Redesigning a minibinder against ribonuclease P protein

The target is the protein component of ribonuclease P from Comamonadaceae.

Target sequence: MQARRLKTREQFQVVLACPPFARTEHFVMHRMVLEASGTQAVSQAPFASEGPWIGAMVPKRWARRAVTRNLIKRQIYSLAEQHAPALPAHAYLVRLRSTFDRLQFTSPASDVLRDAVRGEIEQLFSKVLRPAKGAA

Starting minibinder sequence: QEYSEEEFENASARYAQRRIMAYMEANGLAPKEGEEEDEDGGFSFFDDPELQALIDFYMSPAFRAYFRRNLLPEILQ

Computed backbone of the complex, before any changes:
């Protein structure tokens, strides 16, 4: 199954208003639980078809350069597609919540930044798929 | 009376959602006709700093404790 993308302002807004599900240093994941219906769309949700739905919210105040925002969104959507077959069919929003330190990340786009972003987004998805790992 | 965690979670989420949506409406952030994603796949409300602070507040432990003590009984009465 491929993840569907949030498209409309309303879709973003309703998921954004849901409680944070997981967080990392720079990101937050919101989750809106969608109830399954055998014949109809879930109640009043703006989601007419089954999920999973995924959106990326990358505010310009936390990433001023478009190349940086595009790098972040690419990682969010790439990892969402990779995990989609196992992702519960709800609506998810990954939100950038703080700036990457310019002393540590001196370029607006780099392999170092990409790897840091990817690592954090992977942490978010691992919490969705496996909230806690049992230690043997 | 005691309320289940599910009742609390559902009620607090609906309350927060209504308040955040009301804030957006009152401040000109509600959906507009023909508003499409910008070239970055975003919307102008993404950058409203008061909106982000408001969302964080309604999801905060402090608000959730206040909601449980003061608002939930009134809502489910």
């Amino acid at each position: 199954m491929q993840a569907r993308r949030l498209k409309t302002r309303e879709q973003f807004q309703v998921v954004l208003a849901c409680p944070p599900f997981a967080r990392t240093e720079h990101f937050v994941m919101h989750r809106m639980v969608l109830e399954a219906s055998g014949t109809q769309a879930v109640s009043q949700a703006p989601f007419a078809s089954e999920g999973p739905w995924i959106g990326a919210m990358v505010p310009k105040r936390w990433a001023r350069r478009a190349v940086t925002r595009n790098l972040i969104k690419r990682q969010i959507y790439s990892l969402a597609e990779q995990h989609a077959p196992a992702l519960p069919a709800h609506a998810y929003l990954v939100r950038l919540r703080s700036t990457f330190d310019r002393l540590q990340f001196t370029s607006p786009a780099s392999d170092v930044l990409r790897d840091a972003v990817r690592g954090e987004i992977e942490q978010l998805f691992s919490k969705v798929l496996r909230p806690a790992k049992g230690a043997a | 009376q005691e309320y289940s965690e599910e009742e609390f979670e559902n009620a607090s989420a609906r309350y927060a959602q209504r308040r955040i949506m009301a804030y957006m409406e009152a401040n000109g952030l509600a959906p507009k006709e023909g508003e499409e994603e910008d070239e970055d796949g975003g919307f102008s409300f993404f950058d409203d700093p008061e909106l982000q602070a408001l969302i964080d507040f309604y999801m905060s432990p402090a608000f959730r404790a206040y909601f449980r003590r003061n608002l939930l009984p009134e809502i489910l009465q």

Every structure and outcome here is a model's prediction, not a laboratory measurement.

The first candidate is A30L+F46W. In the binder's loop, Ala30 hydrogen-bonds through its backbone to target Arg9, and Phe46 rests on target Phe12 and Met57. The pair is predicted to leave binding about as tight, so the starting design remains the running best. Leu30 keeps the backbone bond and Trp46 adds target Val58, while binder Met21 loses target Gln13.

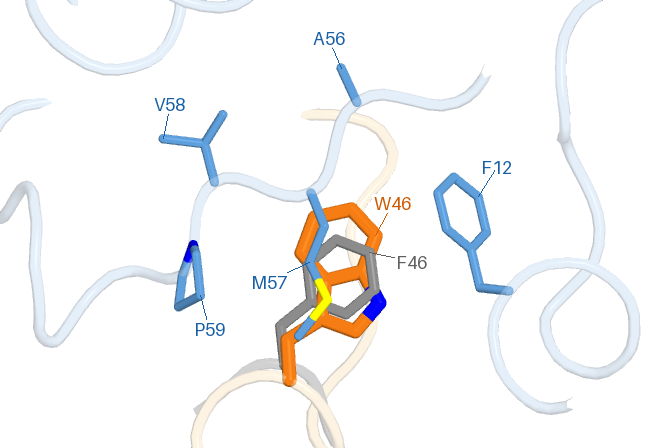
F46W beside target Phe12, Met57 and Val58, with the old side chain gray, the new one orange and target residues blue. Throughout, dashed lines are the polar contacts of just the one model drawn; the discussion ignores those that don't recur across predictions.

A30L+Q52W repeats the loop replacement and changes Gln52, which hydrogen-bonds from the binder's second helix to target Trp62. Carrying both, the binder is impaired in predicted binding, and they are dropped. No reliable pose emerges. Since A30L was tolerated before, suspicion falls on the bulky tryptophan.

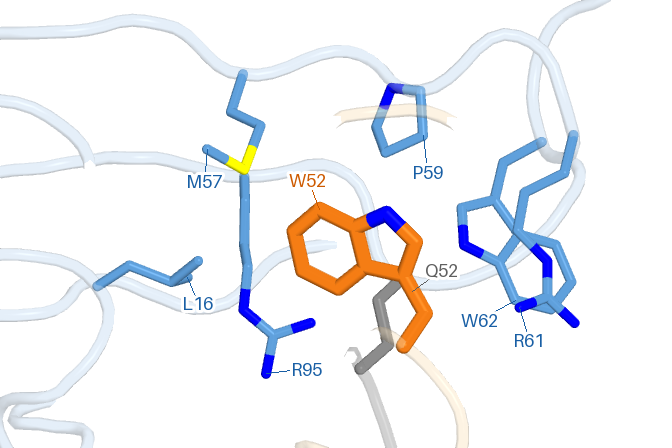
Q52W near target Arg61, Trp62 and Arg95.

L29I+D47E alters two loop residues. Leu29 bonds through its backbone to target Arg9 and Gln13, and Asp47 to the backbone of target Lys60 and Arg61. The binder's modelled hold loosens, and its placement becomes uncertain. The longer glutamate may misplace the acid group, though isoleucine's branching could also strain the loop.

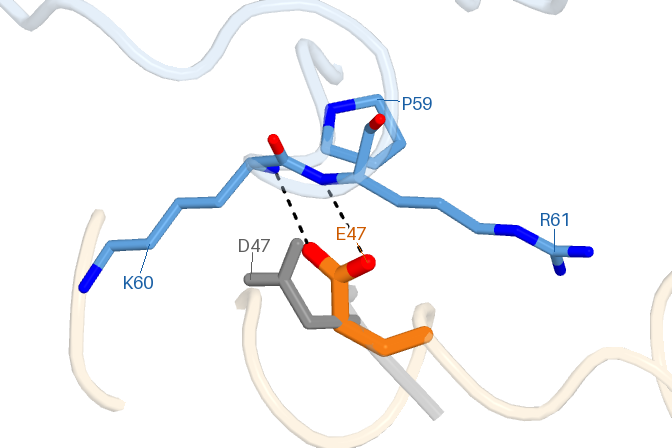
D47E beside target Pro59, Lys60 and Arg61.

Q17F+I55Y changes both binder helices. Gln17, in the first, hydrogen-bonds to the backbone of target Val14, while Ile55, in the second, touches target Leu16. Predicted affinity stands far below that of the running best. There is no dependable structure to inspect, but phenylalanine cannot supply glutamine's hydrogen bond, which may be the cost.

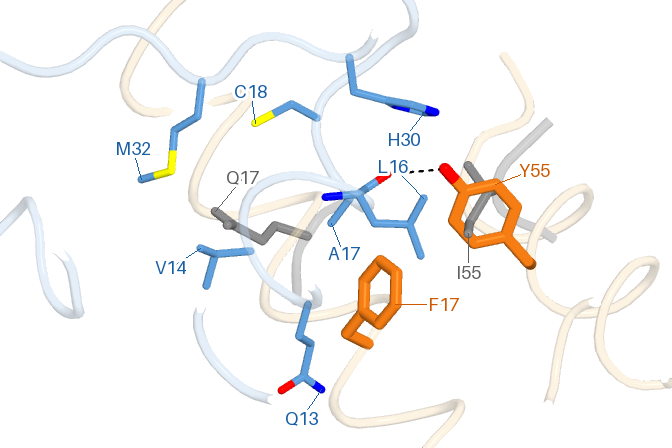
Q17F and I55Y around target Val14, Leu16 and Ala17.

P31A+I55Q replaces loop residue Pro31, which lies against target Arg9, along with Ile55 on target Leu16. The binder is expected to bind more tightly, and this becomes the running best. In a shifted pose, Ala31 touches target Arg9 and Glu10 and makes a backbone bond to Gln13. Gln55 bonds to the backbone of target Leu16 and Cys18 and meets Pro20. Either replacement could help, since each supplies a hydrogen-bond donor that was missing.

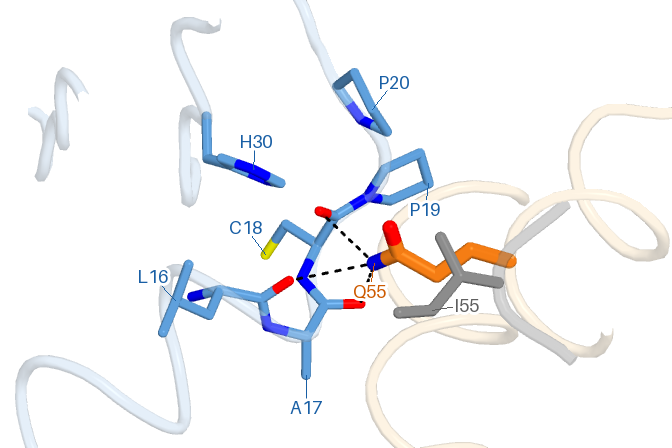
I55Q near target Leu16, Cys18 and Pro20, with the old binder laid onto the new pose.

Next comes A13M+Q17F+D40Y. Binder Ala13 grazes target Pro19, Gln17 bonds to target Val14, and loop residue Asp40 forms salt bridges with target Arg69 and Lys73. Carrying these, the binder is greatly impaired in computed binding and cannot be placed reliably. Losing both the glutamine's bond and the aspartate's charge is a plausible cause.

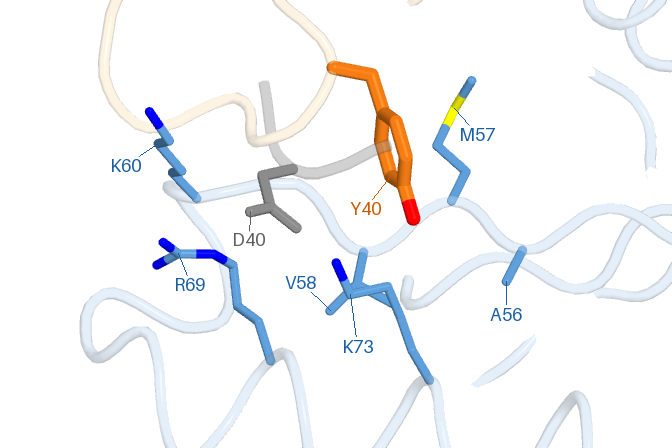
D40Y near target Lys60, Arg69 and Lys73, with the variant laid onto the earlier pose.

In L29Y+E50G+Q55Y, the outgoing Leu29 makes a backbone bond to target Gln13, Glu50 in the second helix has no lasting contact, and Gln55 bonds to target Leu16 and Cys18. The predicted hold tightens, and all three are carried forward. Tyr29 keeps its bond, and Gly50 stays out of contact. Tyr55 bonds to the backbone of target Leu16 while lying against Pro19, Pro20 and His30. A ring with a polar tip seems to suit that patch, though its contribution is not isolated.

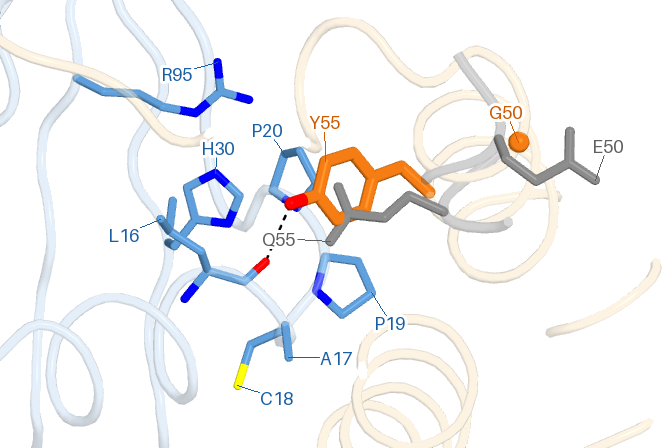
Q55Y and E50G, with target Leu16, Pro19, Pro20 and His30.

S44P+F46M changes the loop, where Ser44 has no settled partner and Phe46 now touches target Leu16, Met57 and Arg95. Computed affinity stands above that of the running best, so both are kept. Pro44 just brushes target Arg9, and Met46 retains only target Leu16 and Arg95. The contacts do not explain the gain, though proline may steady the loop.

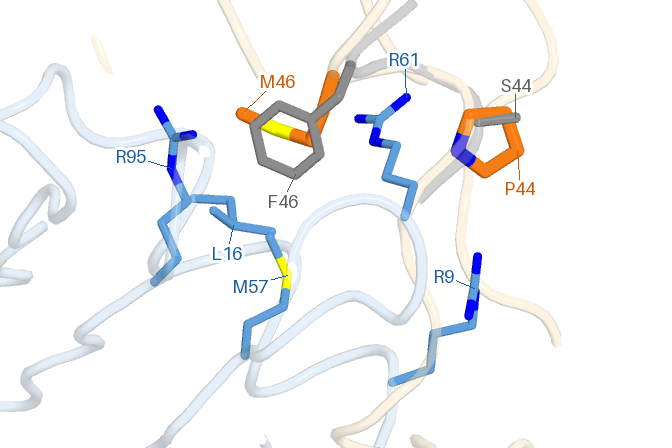
F46M and S44P near target Arg9, Leu16, Met57 and Arg95.

A30G+E35D replaces Ala30, which skims target Gln13, and loop residue Glu35, which holds target Arg9 by a salt bridge and a backbone-to-backbone bond. The pair is predicted to leave the binder binding less tightly. Asp35 finds no steady partner, and nearby binder residues Ala31 and Glu37 lose backbone bonds. Aspartate may be too short, or glycine may make the loop too mobile.

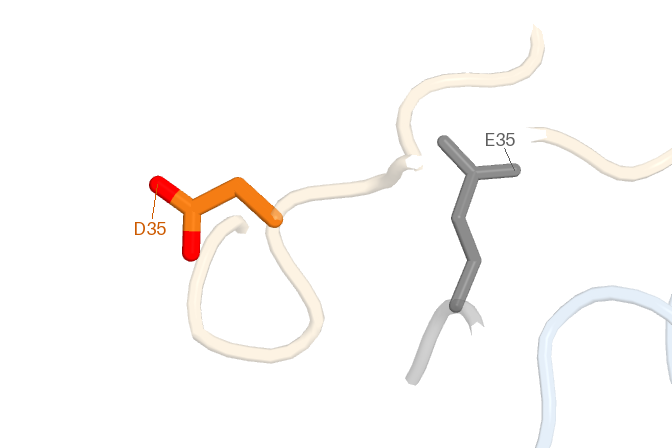
E35D, with the old binder laid onto the new pose and no target residue close enough to draw.

E35Y+Y55L removes that same glutamate and the tyrosine bonded to target Leu16. Carrying these, the binder is severely impaired in modelled binding. The pose shifts, with Tyr35 merely resting on target Arg9 and Leu55 on target Leu16. Both sites lose their polar links, so either could be responsible.

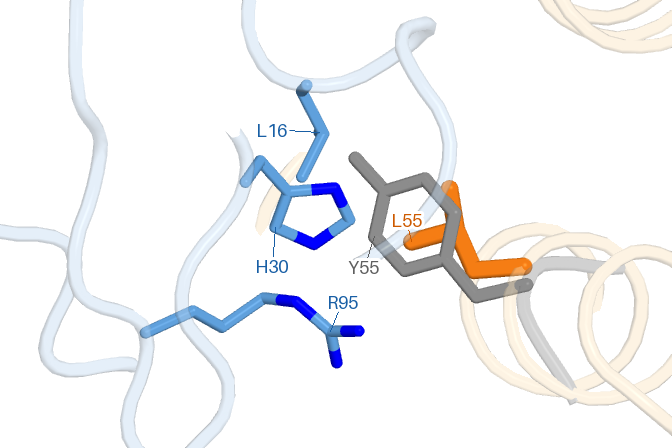
Y55L near target Leu16, His30 and Arg95, with the old binder laid onto the new pose.

Q17V+E36D changes Gln17, which bonds to target Val14 and nestles against Ala17, Cys18 and Met32, and loop residue Glu36, which only grazes target Lys7, Thr8 and Arg9. The predicted hold loosens sharply. Val17 still touches target Ala17 and Cys18, and Asp36 has no stable contact. The missing hydrogen bond is the likelier cause.

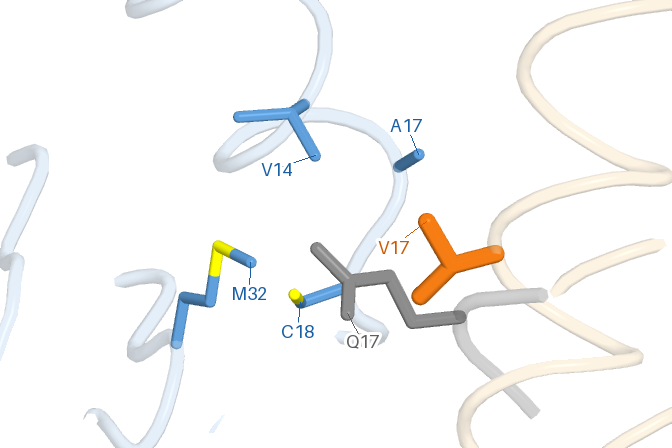
Q17V among target Val14, Ala17, Cys18 and Met32.

R14H+Y55V replaces first-helix Arg14, which bonds to the backbone of target Val33, and Tyr55, which lies on target Pro19, Pro20 and His30. Expected affinity falls far below that of the running best. The pose shifts, His14 loses contact, and Val55 reaches only target Leu16. Both side chains seem too short to do the old jobs.

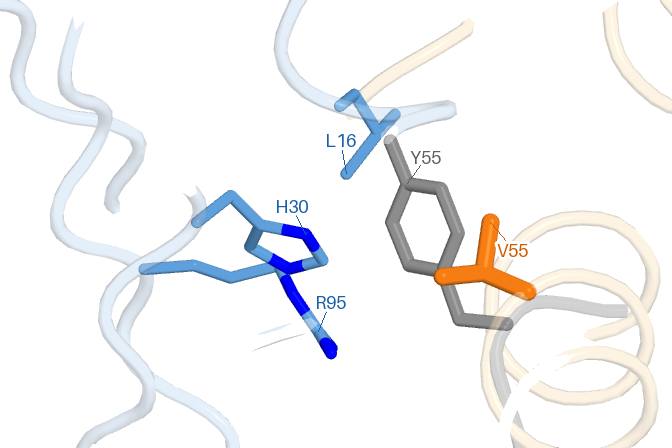
Y55V near target Leu16, His30 and Arg95, with the old binder laid onto the new pose.

Y29L+P44A exchanges Tyr29, backbone-bonded to target Gln13, and Pro44, in glancing contact with target Arg9. The model has the binder binding less tightly. Neither new residue keeps a steady contact, and binder Glu35 and Glu37 lose their backbone pairing with the target. The tyrosine, the proline or both may help shape the loop.

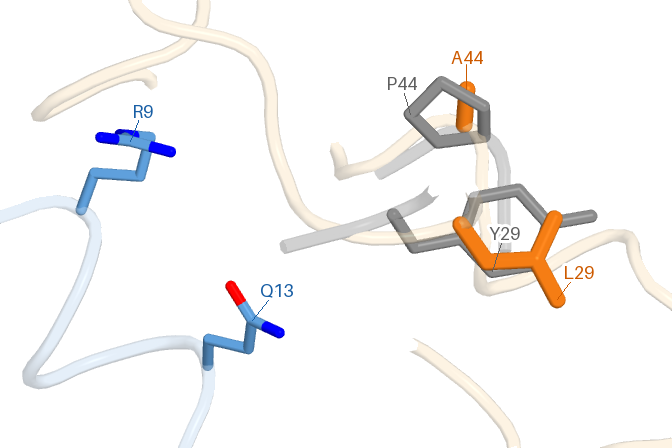
Y29L and P44A, with target Arg9 and Gln13.

E39I+F43N alters two well-connected loop residues. Glu39 hydrogen-bonds to target Tyr77 and pairs backbones with Val58, while Phe43 sits among target Arg9, Phe12, Leu16 and Met57. Carrying both, the binder is essentially unchanged in predicted binding, and the running best stays. Ile39 keeps the backbone pairing and gains target Phe12, whereas Asn43 makes only faint contacts. A gain at one site might offset a loss at the other.

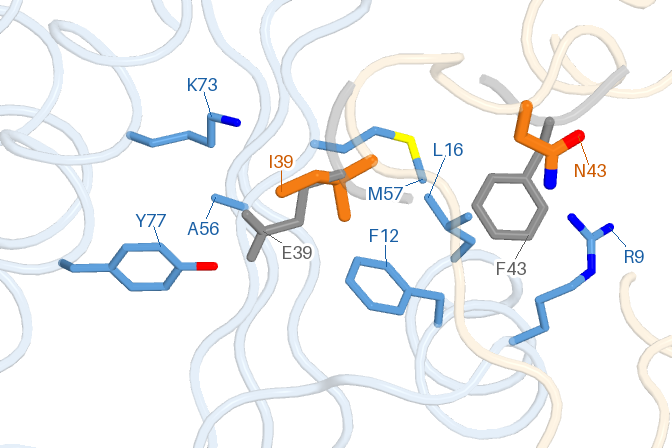
E39I and F43N near target Phe12, Leu16, Met57 and Tyr77.

Q17K+E35Y replaces the binder's glutamine on target Val14 and its glutamate on target Arg9. The computed hold loosens greatly. The binder adopts a different pose, with Lys17 against target Ala66 and Tyr35 without a steady partner. Losing both anchors probably unseats it.

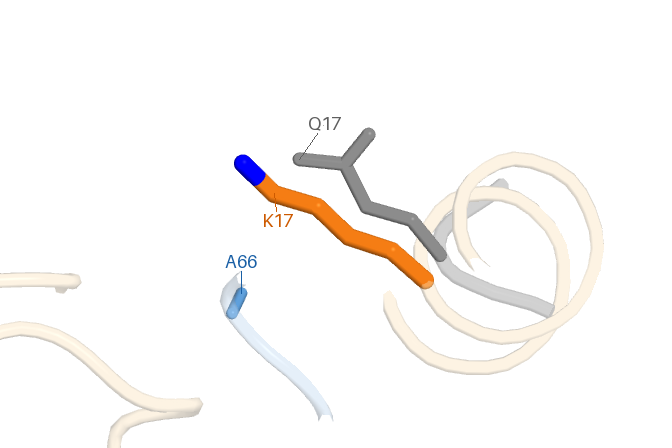
Q17K beside target Ala66, with the old binder laid onto the new pose.

E37D+M46F shortens loop residue Glu37, which pairs backbones with target Lys7 and forms a salt bridge with Arg9, and reverts Met46, which touches target Leu16 and Arg95. Predicted affinity stands below that of the running best. Asp37 keeps the same contacts and Phe46 regains target Met57, so the contacts offer no explanation.

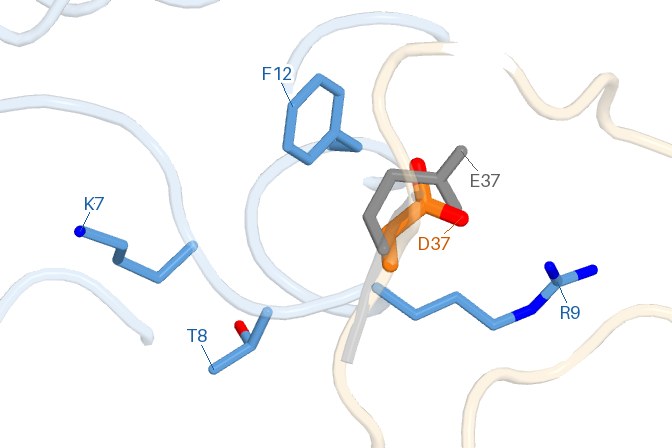
E37D beside target Lys7, Arg9 and Phe12.

A31P+Y55L replaces Ala31, whose backbone bonds to target Gln13, and Tyr55, bonded to target Leu16. The pair is expected to leave the binder binding much less tightly. In a shifted pose, Pro31 touches only target Glu10, Leu55 meets target Leu16 and Arg95, and binder Gln17 loses its bond to target Val14. Neither newcomer keeps its predecessor's hydrogen bond, which likely contributes.

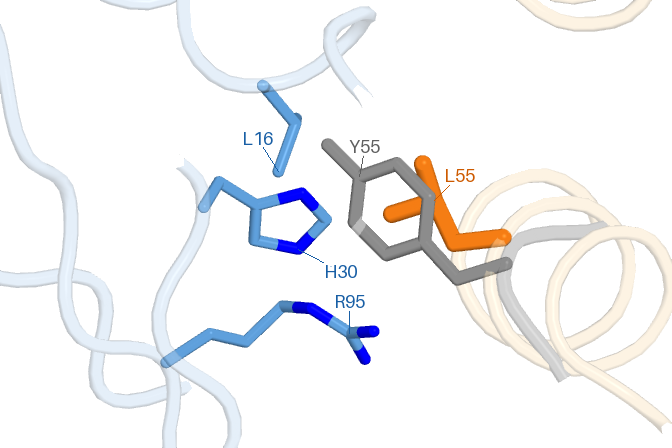
Y55L beside target Leu16, His30 and Arg95, with the old binder laid onto the new pose.

I20V+M21Y+E37L changes first-helix Ile20, on target Ala17 and Pro19, and its neighbour Met21, on target Gln13, Val14 and Ala17. It also replaces Glu37, a salt-bridge partner of target Arg9. Carrying these, the binder is about unchanged in modelled binding, and they are not kept. Val20 loses target Pro19, Tyr21 covers the same residues as before, and Leu37 retains its backbone bond to target Lys7. That bond may matter more than the charge.

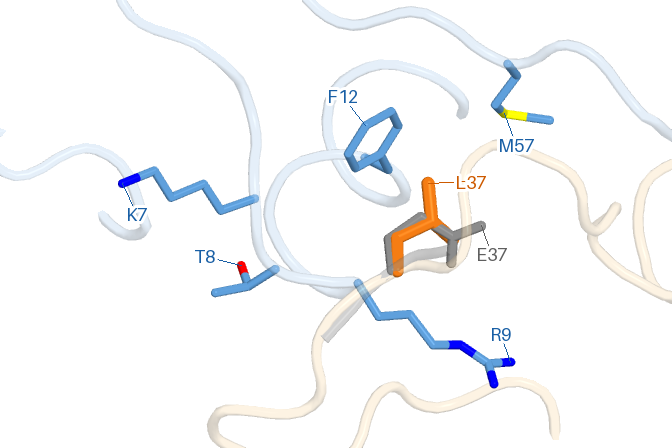
E37L near target Lys7, Arg9 and Phe12.

N10Y+D47F replaces first-helix Asn10, which touches target Val33, and Asp47, now in a salt bridge with target Arg61. The predicted hold loosens. Tyr10 adds a hydrogen bond to target Glu35, and Phe47 lies against target Pro59, Arg61 and Trp62. These contacts apparently do not repay the salt bridges lost at binder positions 47 and 37.

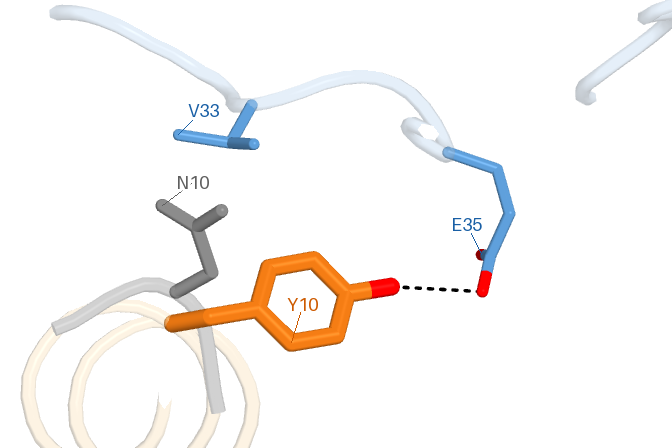
N10Y beside target Val33 and Glu35.

The best design overall is the one reached with S44P+F46M. It carries L29Y+P31A+S44P+F46M+E50G+I55Y, has a confidently modelled interface, and is predicted to bind far better than the starting design.

Its sequence: QEYSEEEFENASARYAQRRIMAYMEANGYAAKEGEEEDEDGGFPFMDDPGLQALYDFYMSPAFRAYFRRNLLPEILQ

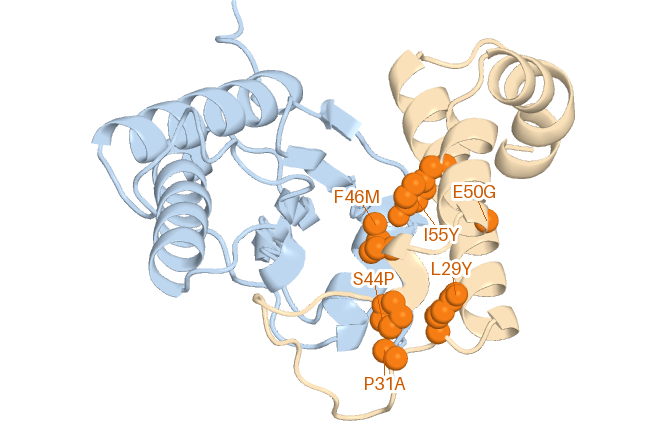
The whole final complex, with the target pale blue, the binder pale orange and side chains that differ from the start as orange spheres.

The predictions favor a binder whose helices combine packing with hydrogen bonds to the target's backbone. That means glutamine at binder position 17, reaching target Val14, and tyrosine at 55, bonding to target Leu16 while covering Pro19, Pro20 and His30. Every candidate that replaces this glutamine, or trades this tyrosine for leucine or valine, fares far worse, though each carries other changes too. Hydrophobic side chains at binder positions 20, 21 and 24 cover the surface around target Ala17.

In the binder's loop, the predictions favor acids facing the target's basic residues: Glu35 against target Arg9, Asp40 against target Arg69 and Lys73, and Asp47 against target Arg61. Binder positions 37 and 39 pair through their backbones and appear to tolerate hydrophobic side chains. Binder Tyr29, Ala31, Pro44 and Met46 are worth keeping, although none is tested alone. The changes to avoid are aromatic rings in place of the acids at 35, 40 and 47, a shorter acid at 35, and proline at 31.